Substitutions in a minibinder against PhoP

Our target is the bacterial alkaline phosphatase synthesis transcriptional regulatory protein PhoP.

Target sequence: MDDGKTILIVDDDEYFVKLLADELGDEGYTTKHASNGVEAILVLKHLKPSLIILDIVMPVMDGMEVLGPIVRRYEDVPVILHSSYEDFKKDFKSWSADAYLVKSPDFRELKGVIRSLLSKNRRRRPSRLPQPGV

Starting binder sequence: SPIEEAIDAVLDALDAGDPIADLEVRPAPDAPDGDEVEVLYRGRVIPKADWPRYMREAIRRLYEAQ

Predicted structure:
């Protein structure tokens, strides 16, 4: 439908990326892919996505290493952390993301969060308080 | 964190054209909307497979320049 809604998928699992891109394409989104944190931060120098879906565990440079830089540099772009693991919800660094979702074979929750975040023109404020574990 | 600060510093250097990283990022010539990029090292386009190596080197140089 609309070329103004590009989603960047940052994930090293090419099979999962293809499934997710197909699901989001069915919703009318355009998707772009980066296979690690280095690709993501370099592509973002010129790509201007409407939303980023960021995996945490990736080779080379993981999602937690790039989350802060991405959030600080692209304040108008929502970021969803999308992980196979619940454990990173307790890491205070994950709190700068707009949402944290555990990967599921059912994409309904992810699609709902995407729609919610894209319908709001949010401004994120990265946490500056060094208070872990709350 | 130190790694996040180093990443920020590399990105700042790239934005400013600072040669400390020896890297340049520009829109790929076949990407009409700037959706893809190419990365150059000392004026030569490097393959995407090499991007991590050159990024790690840029980060290392910035740690050492502190």
């Amino acid at each position: 439908m609309d070329d103004g809604k590009t989603i960047l998928i940052v994930d090293d699992d090419e099979y999962f990326v293809k499934l997710l891109a197909d699901e989001l394409g069915d919703e009318g989104y355009t998707t772009k892919h980066a296979s690690n944190g280095v690709e993501a931060i370099l592509v973002l120098k010129h790509l201007k996505p409407s939303l980023i879906i960021l995996d945490i565990v990736m080779p080379v440079m993981d999602g937690m290493e790039v989350l802060g830089p991405i959030v600080r540099r692209y304040e108008d772009v929502p970021v969803i952390l999308h992980s196979s693991y619940e454990d990173f919800k307790k890491d205070f660094k994950s709190w700068s993301a707009d949402a944290y979702l555990v990967k599921s074979p059912d994409f309904r929750e992810l699609k709902g969060v995407i729609r919610s975040l894209l319908s709001k023109n949010r401004r994120r404020r990265p946490s500056r308080l060094p208070q872990p574990g709350v | 964190s130190p790694i996040e600060e180093a990443i920020d510093a590399v990105l700042d250097a790239l934005d400013a054209g600072d040669p400390i990283a020896d890297l340049e990022v520009r829109p790929a010539p076949d990407a009409p909307d700037g959706d893809e990029v190419e990365v150059l090292y000392r004026g030569r386009v490097i393959p995407k497979a090499d991007w991590p190596r050159y990024m790690r080197e840029a980060i290392r140089r910035l740690y050492e320049a502190q």

Every structure and binding outcome we discuss is a computer prediction rather than a measurement.

We begin with Val25→Pro, in the binder's first strand, and computed binding goes down sharply. Valine rests against the target's Lys45 and makes a backbone hydrogen bond to its His46, whereas the proline variant cannot be placed reliably on PhoP. Proline has no amide hydrogen and restricts the backbone, so it probably disturbs the way this strand meets the target.

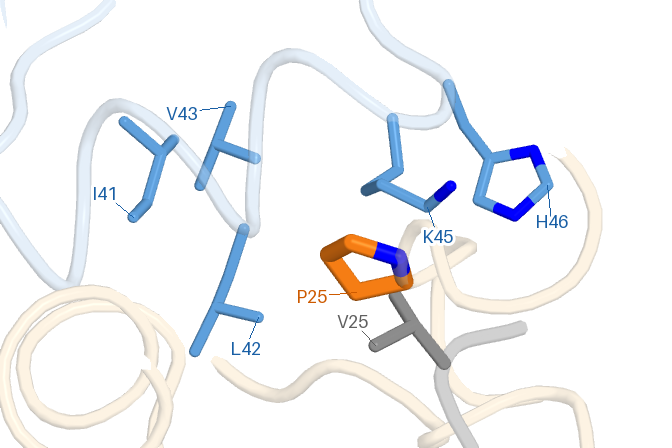
Val25→Pro laid onto the earlier pose near target Lys45 and His46, with the old side chain gray, the new one orange and target residues blue. Only one of the repeated predictions is pictured each time, with dashes for its possible hydrogen bonds; some don't hold up in repeat predictions, and the text doesn't count them.

Back on the starting design, we try Asp12→Tyr in the first helix. Predicted affinity falls steeply. The aspartate forms a salt bridge with the target's Arg73, and with tyrosine no dependable complex emerges. A large neutral ring seems a poor replacement for a negative charge beside this arginine.

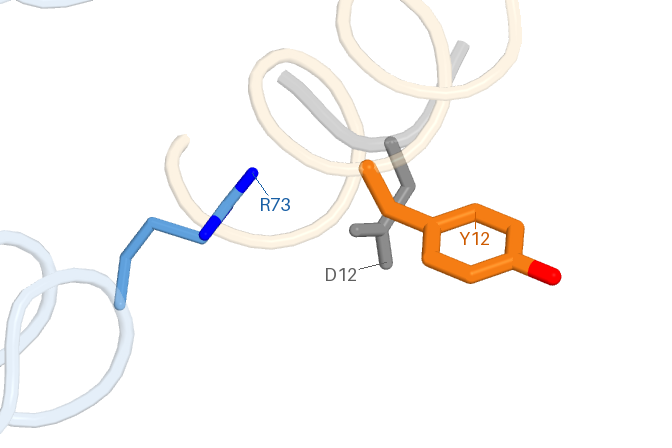
Asp12→Tyr, shown with the target's Arg73.

Glu4→Asp shortens an acid near the start of that helix, and the variant is predicted to bind more weakly. Both acids touch the target's Pro69 and pair with its Arg72, so the contacts alone do not explain the loss. Perhaps the extra methylene of glutamate lets it reach the arginine more comfortably.

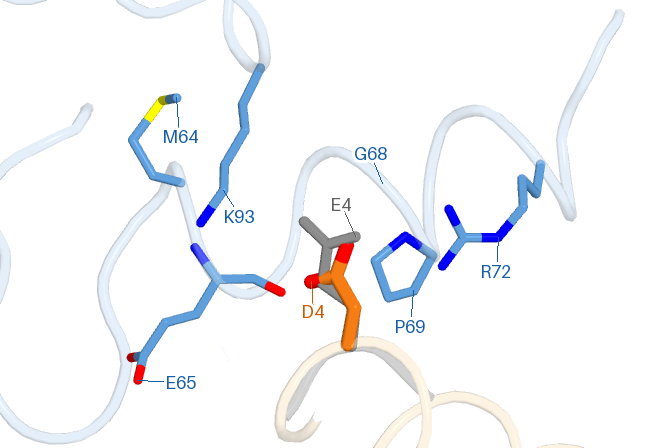
Glu4→Asp among target residues including Pro69 and Arg72.

Over in the second helix, Lys48→Leu ranks lower than the running best. Lysine lies against the target's Glu39, while the leucine variant has no trustworthy placement. We can infer that a positive, flexible side chain suits this acidic neighbor better than a hydrophobic one.

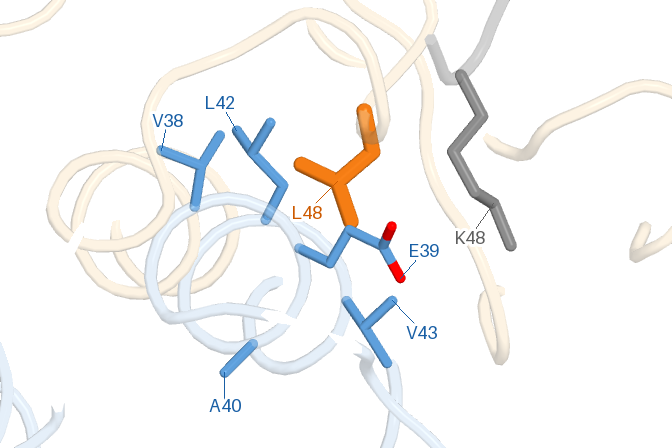
Lys48→Leu overlaid on the earlier pose, near target Glu39 and Leu42.

Now take two substitutions in the first helix together, Glu4→Val and Leu11→Glu. Computed binding drops a long way. Originally the binder's Glu4 meets target Pro69 and forms a salt bridge with Arg72, and its Leu11 leans on target Arg73. The new arrangement is too uncertain to read. Removing a charge pair could hurt, as could putting a charge in place of nonpolar packing, and we cannot separate the two.

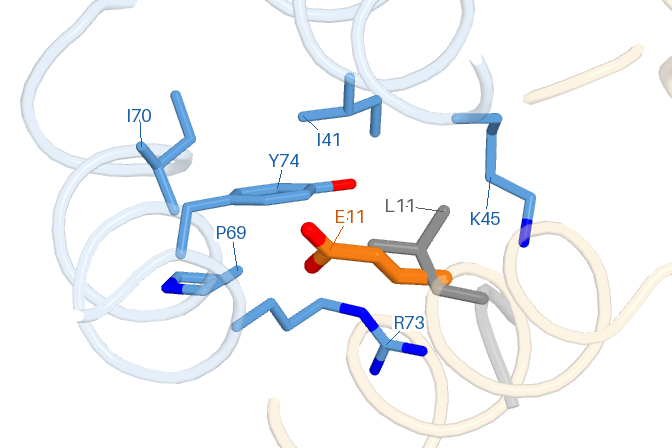
Leu11→Glu superimposed on the earlier pose, with target Ile41, Lys45 and Arg73 among its neighbors.

With Val25→Ile, a small enlargement in the first strand, predicted affinity falls. Isoleucine touches the target's Leu42 as well as Lys45, but the backbone hydrogen bond to His46 disappears. Elsewhere, binder Lys48 gains a salt bridge to target Glu39, while binder Glu4 loses its bridge to target Arg72. The extra bulk may nudge the binder out of its preferred seat.

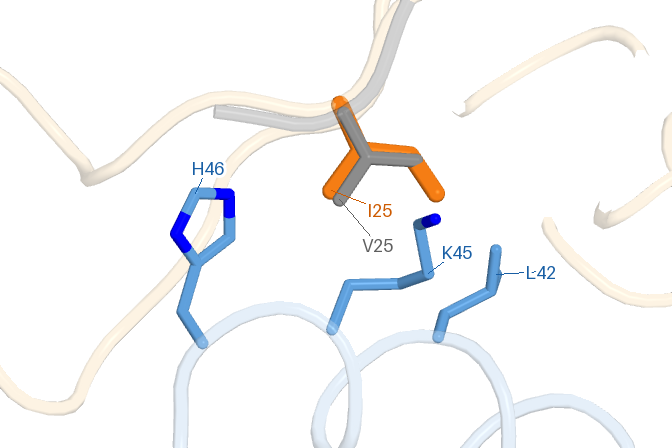
Val25→Ile beside target Leu42, Lys45 and His46.

Asp12→Phe, in the first helix, is predicted to bind far more weakly. Phenylalanine cannot reproduce the aspartate's salt bridge to target Arg73, and the binder finds no convincing position. Aromatic rings can stack against arginine, but nothing here suggests that this makes up for the charge.

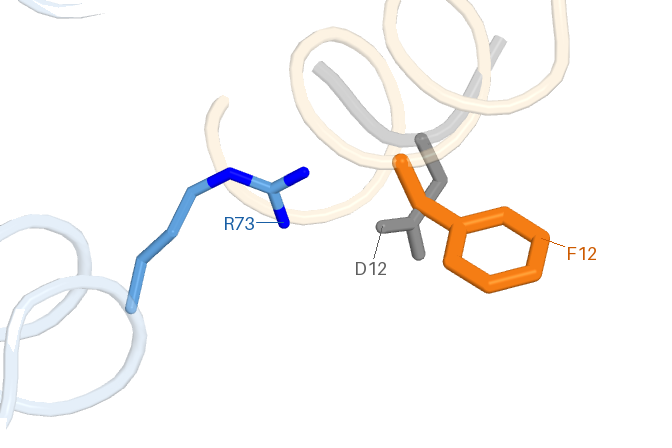
Asp12→Phe next to Arg73 of the target.

The next variant combines Gly34→Asp in a loop with Val37→Ile in the second strand, and computed binding is essentially unchanged. Binder position 34 only grazes the target either way. Isoleucine keeps valine's contacts with target Val43 and His46 and adds Leu42. Binder Asp33 also gains a salt bridge to target Lys32, but binder Val25 loses its backbone hydrogen bond to His46. Gains and losses may cancel, and we keep the starting design.

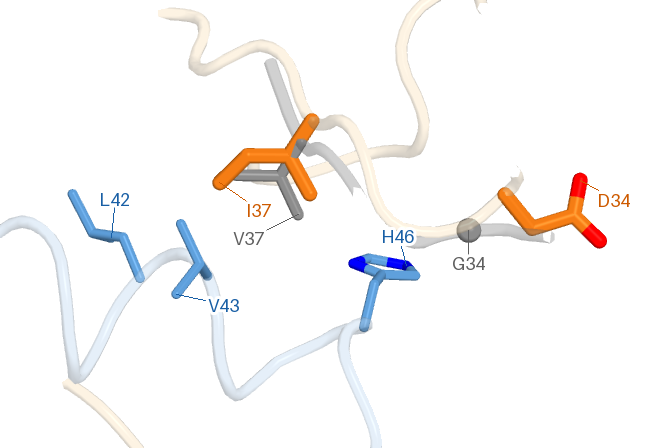
Val37→Ile and Gly34→Asp with target Leu42, Val43 and His46.

What about Asp12→Thr in the first helix? It ranks far lower. The salt bridge to target Arg73 is no longer possible, and the complex is poorly defined. Threonine is small and polar, yet it fares as badly as the two aromatic residues, which points to the missing charge, more than bulk, as the shared problem.

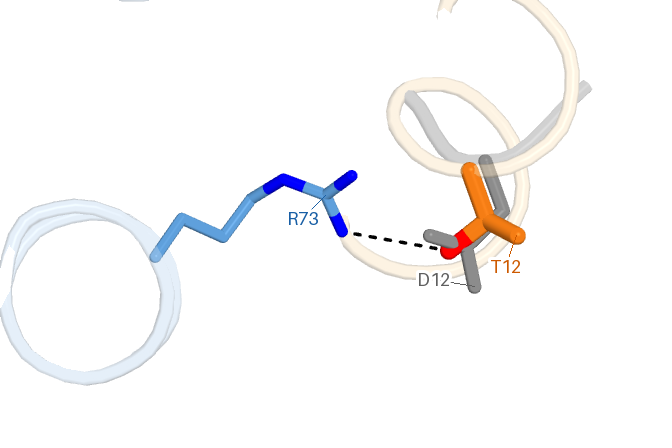
Asp12→Thr and the target's Arg73.

Next we pair Asp30→Gly in a loop with Met55→Phe in the second helix. Predicted affinity rises, and this becomes the running best. Binder position 30 has no lasting contact with PhoP before or after. At position 55, methionine sits against the target's Val38, Ile41 and Leu42, and phenylalanine keeps these partners while also reaching Met61. Binder Ile3 picks up a contact with target Glu65 too. A broad, rigid ring plausibly covers the hydrophobic patch more fully, although the substitutions arrive together and neither can take sole credit.

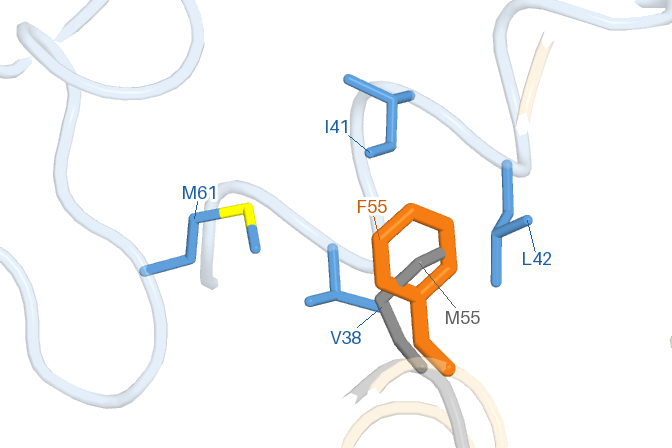
Met55→Phe against target Val38, Ile41, Leu42 and Met61.

On this new background, Glu4→Ile and Leu14→Trp, both in the first helix, send computed binding sharply down. Isoleucine gives up the glutamate's contact with target Pro69 and its salt bridge with Arg72. Tryptophan lies against target Lys45, as leucine does. Other contacts shuffle: binder Trp51 gains target Val38, for example, while binder Ile3 and Ile7 lose target Glu65 and Met61, respectively. The start of the helix appears to loosen, though either substitution could be responsible.

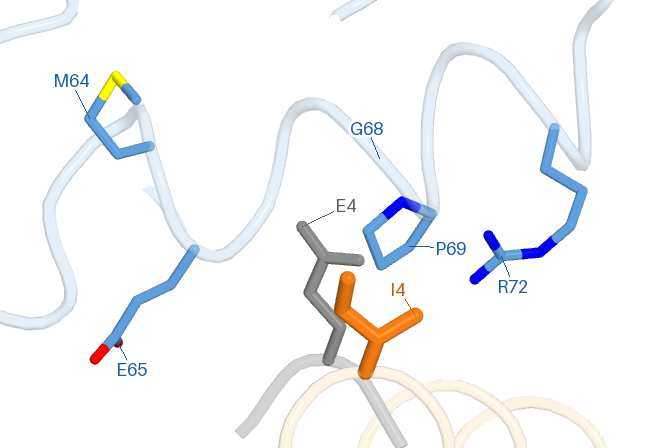
Glu4→Ile near target Glu65, Pro69 and Arg72.

In the first strand, Val25→Leu with Arg26→Lys ranks lower. In the running best, valine touches target Leu42, Lys45 and His46 and makes the backbone hydrogen bond to that histidine. Leucine retains only Leu42 and Lys45, and either residue at binder position 26 merely brushes His46. We cannot exclude an effect of the lysine, but leucine and isoleucine both lose the same hydrogen bond, suggesting little spare room at position 25.

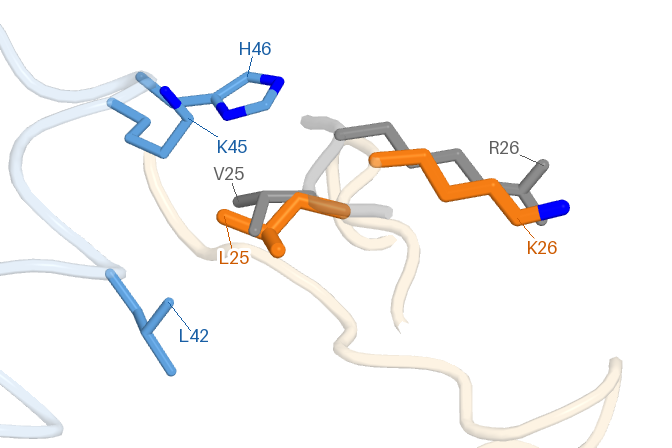
Val25→Leu and Arg26→Lys alongside target Leu42, Lys45 and His46.

Asp15→Glu lengthens an acid in the first helix, and predicted affinity falls a great deal. Aspartate forms salt bridges with both Lys45 and Arg73 of the target. Glutamate keeps the Arg73 bridge, exchanges the Lys45 bridge for a backbone hydrogen bond, and adds a hydrogen bond to target Tyr74. Binder Leu14 also loses touch with Lys45. The shorter acid seems better sized to sit between the two positive groups, so conserving charge is not always enough.

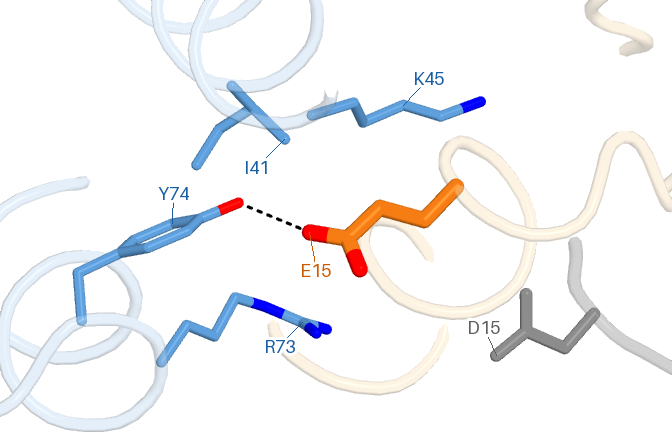
Asp15→Glu with target Lys45, Arg73 and Tyr74, the old binder laid onto the new pose.

A variant carrying Leu11→Lys in the first helix and Arg26→Lys in the first strand is predicted to bind much more weakly. In the running best, the leucine nestles against target Ile41 and Arg73, while binder Arg26 hardly reaches target His46. The variant yields no reliable bound structure. Repulsion from Arg73 is possible, but variants with either charge at position 11 fare badly, so lost hydrophobic packing may be the common cause. Neither tests that position alone.

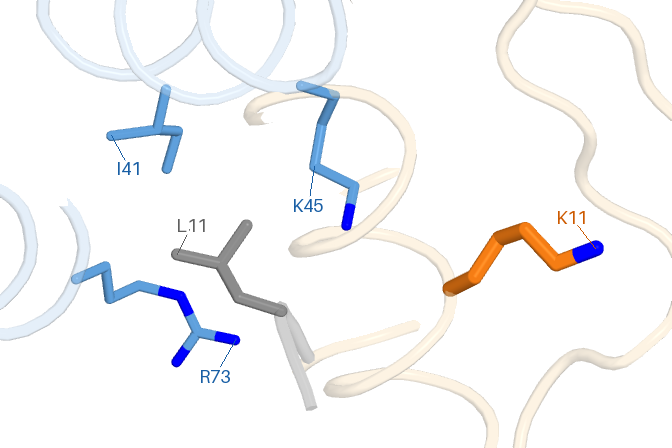
Leu11→Lys placed on the earlier pose, near target Ile41, Lys45 and Arg73.

With Pro27→Glu, in the first strand, computed binding goes up, and we carry the substitution forward. Glutamate lies against target His46 just as proline does, and farther away binder Lys48 gains a salt bridge to target Glu39. That bridge also appears in variants that rank lower, so it is hardly a full explanation. A freer backbone, or an acid beside the histidine, may help.

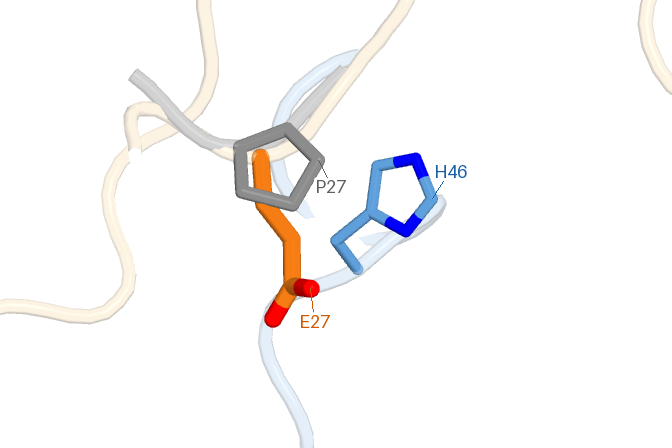
Pro27→Glu beside the target's His46.

Ala21→Ile, in a binder loop, is predicted to bind more tightly and joins the running best. Neither alanine nor isoleucine makes a persistent contact with PhoP, and the gain we see is elsewhere, between binder Asp35 and target Val43. The larger, branched side chain might steady the binder's own fold, but the contacts leave the reason open.

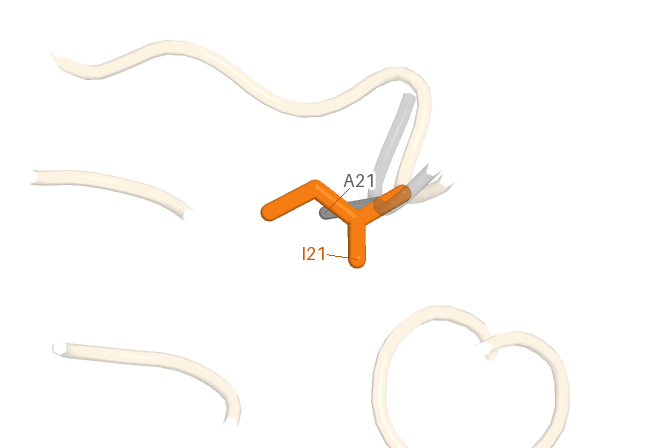
Ala21→Ile, with no target residue near enough to draw.

Now consider Glu36→Arg in a loop together with Val37→Phe in the second strand. This variant ranks far lower. In the running best, the glutamate forms a salt bridge with target Lys32, and the valine fits against target Val43 and His46. After the change, the binder's placement is uncertain. Arginine may repel the lysine, phenylalanine may be too large for the site, or both.

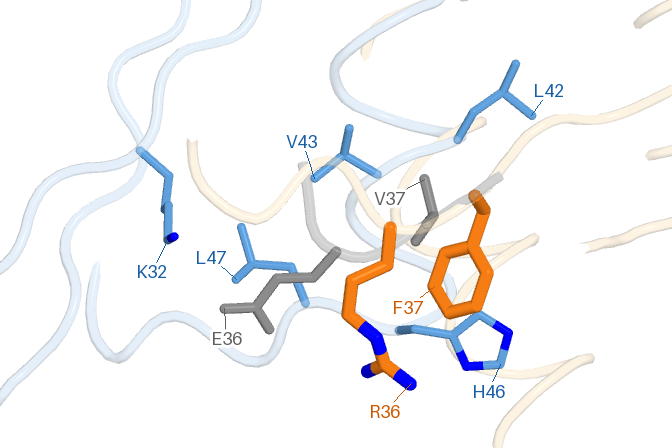
Val37→Phe and Glu36→Arg laid onto the earlier pose, near target Lys32, Val43 and His46.

Returning to the first helix with Glu4→Tyr, we see predicted affinity fall. The ring lies against target Pro69 and Arg72 but cannot make glutamate's salt bridge. Binder Leu11 gains contact with target Ile41, while the bridges from binder Glu36 and Lys48 to target Lys32 and Glu39 are lost. Taken with the other variants at position 4, this suggests that both the charge and the reach of glutamate matter.

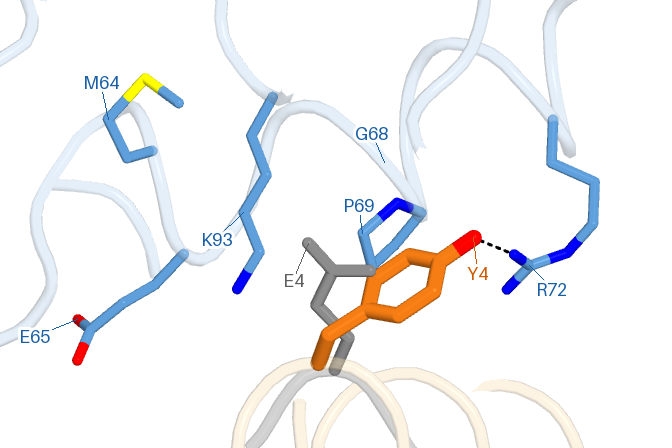
Glu4→Tyr among target residues including Pro69 and Arg72.

The best design overall carries Ala21→Ile, Pro27→Glu, Asp30→Gly and Met55→Phe. It ranks far higher than the starting design, and its interface is predicted with confidence.

Final binder sequence: SPIEEAIDAVLDALDAGDPIIDLEVREAPGAPDGDEVEVLYRGRVIPKADWPRYFREAIRRLYEAQ

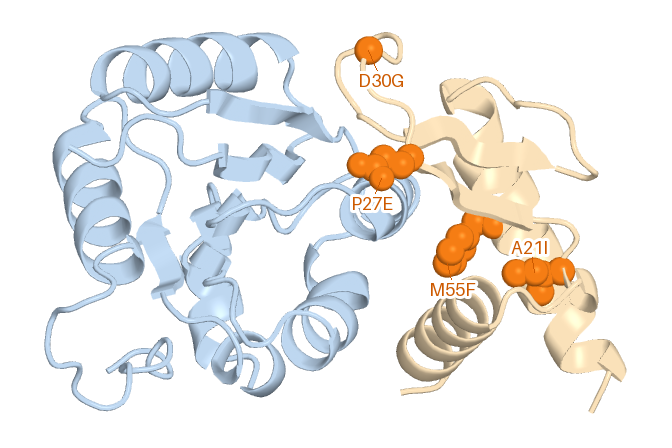
The whole final complex, with the target pale blue, the binder pale orange and side chains that differ from the start as orange spheres.

So what does PhoP want from a binder? Along the first helix, the predictions favor acids of the appropriate length facing the target's basic residues: binder Glu4 toward Arg72, Asp12 toward Arg73, and Asp15 between Lys45 and Arg73. Binder Asp8 bridges both arginines, though it is never varied. Beside these acids, the binder's Ile7 and Leu11 supply nonpolar packing.

On the second helix, the predictions favor Lys48 opposite target Glu39, and the best design covers target Val38, Ile41, Leu42 and Met61 with Phe55, supported by the untested Trp51 and Pro52. In the binder's strands and loops, they favor a compact Val25 that preserves the backbone hydrogen bond to target His46, Glu27 beside that histidine, and Ile21 away from the interface. Paired substitutions suggest, less firmly, keeping a modest branched side chain at position 37 and an acid at position 36 for target Lys32.

The predictions argue against neutralizing or resizing the tested acids of the first helix, placing a charge at binder position 11, making position 48 hydrophobic, or putting proline or extra bulk at position 25. Even a conservative substitution that adds a contact can lower computed binding when a well-placed polar interaction is lost along the way.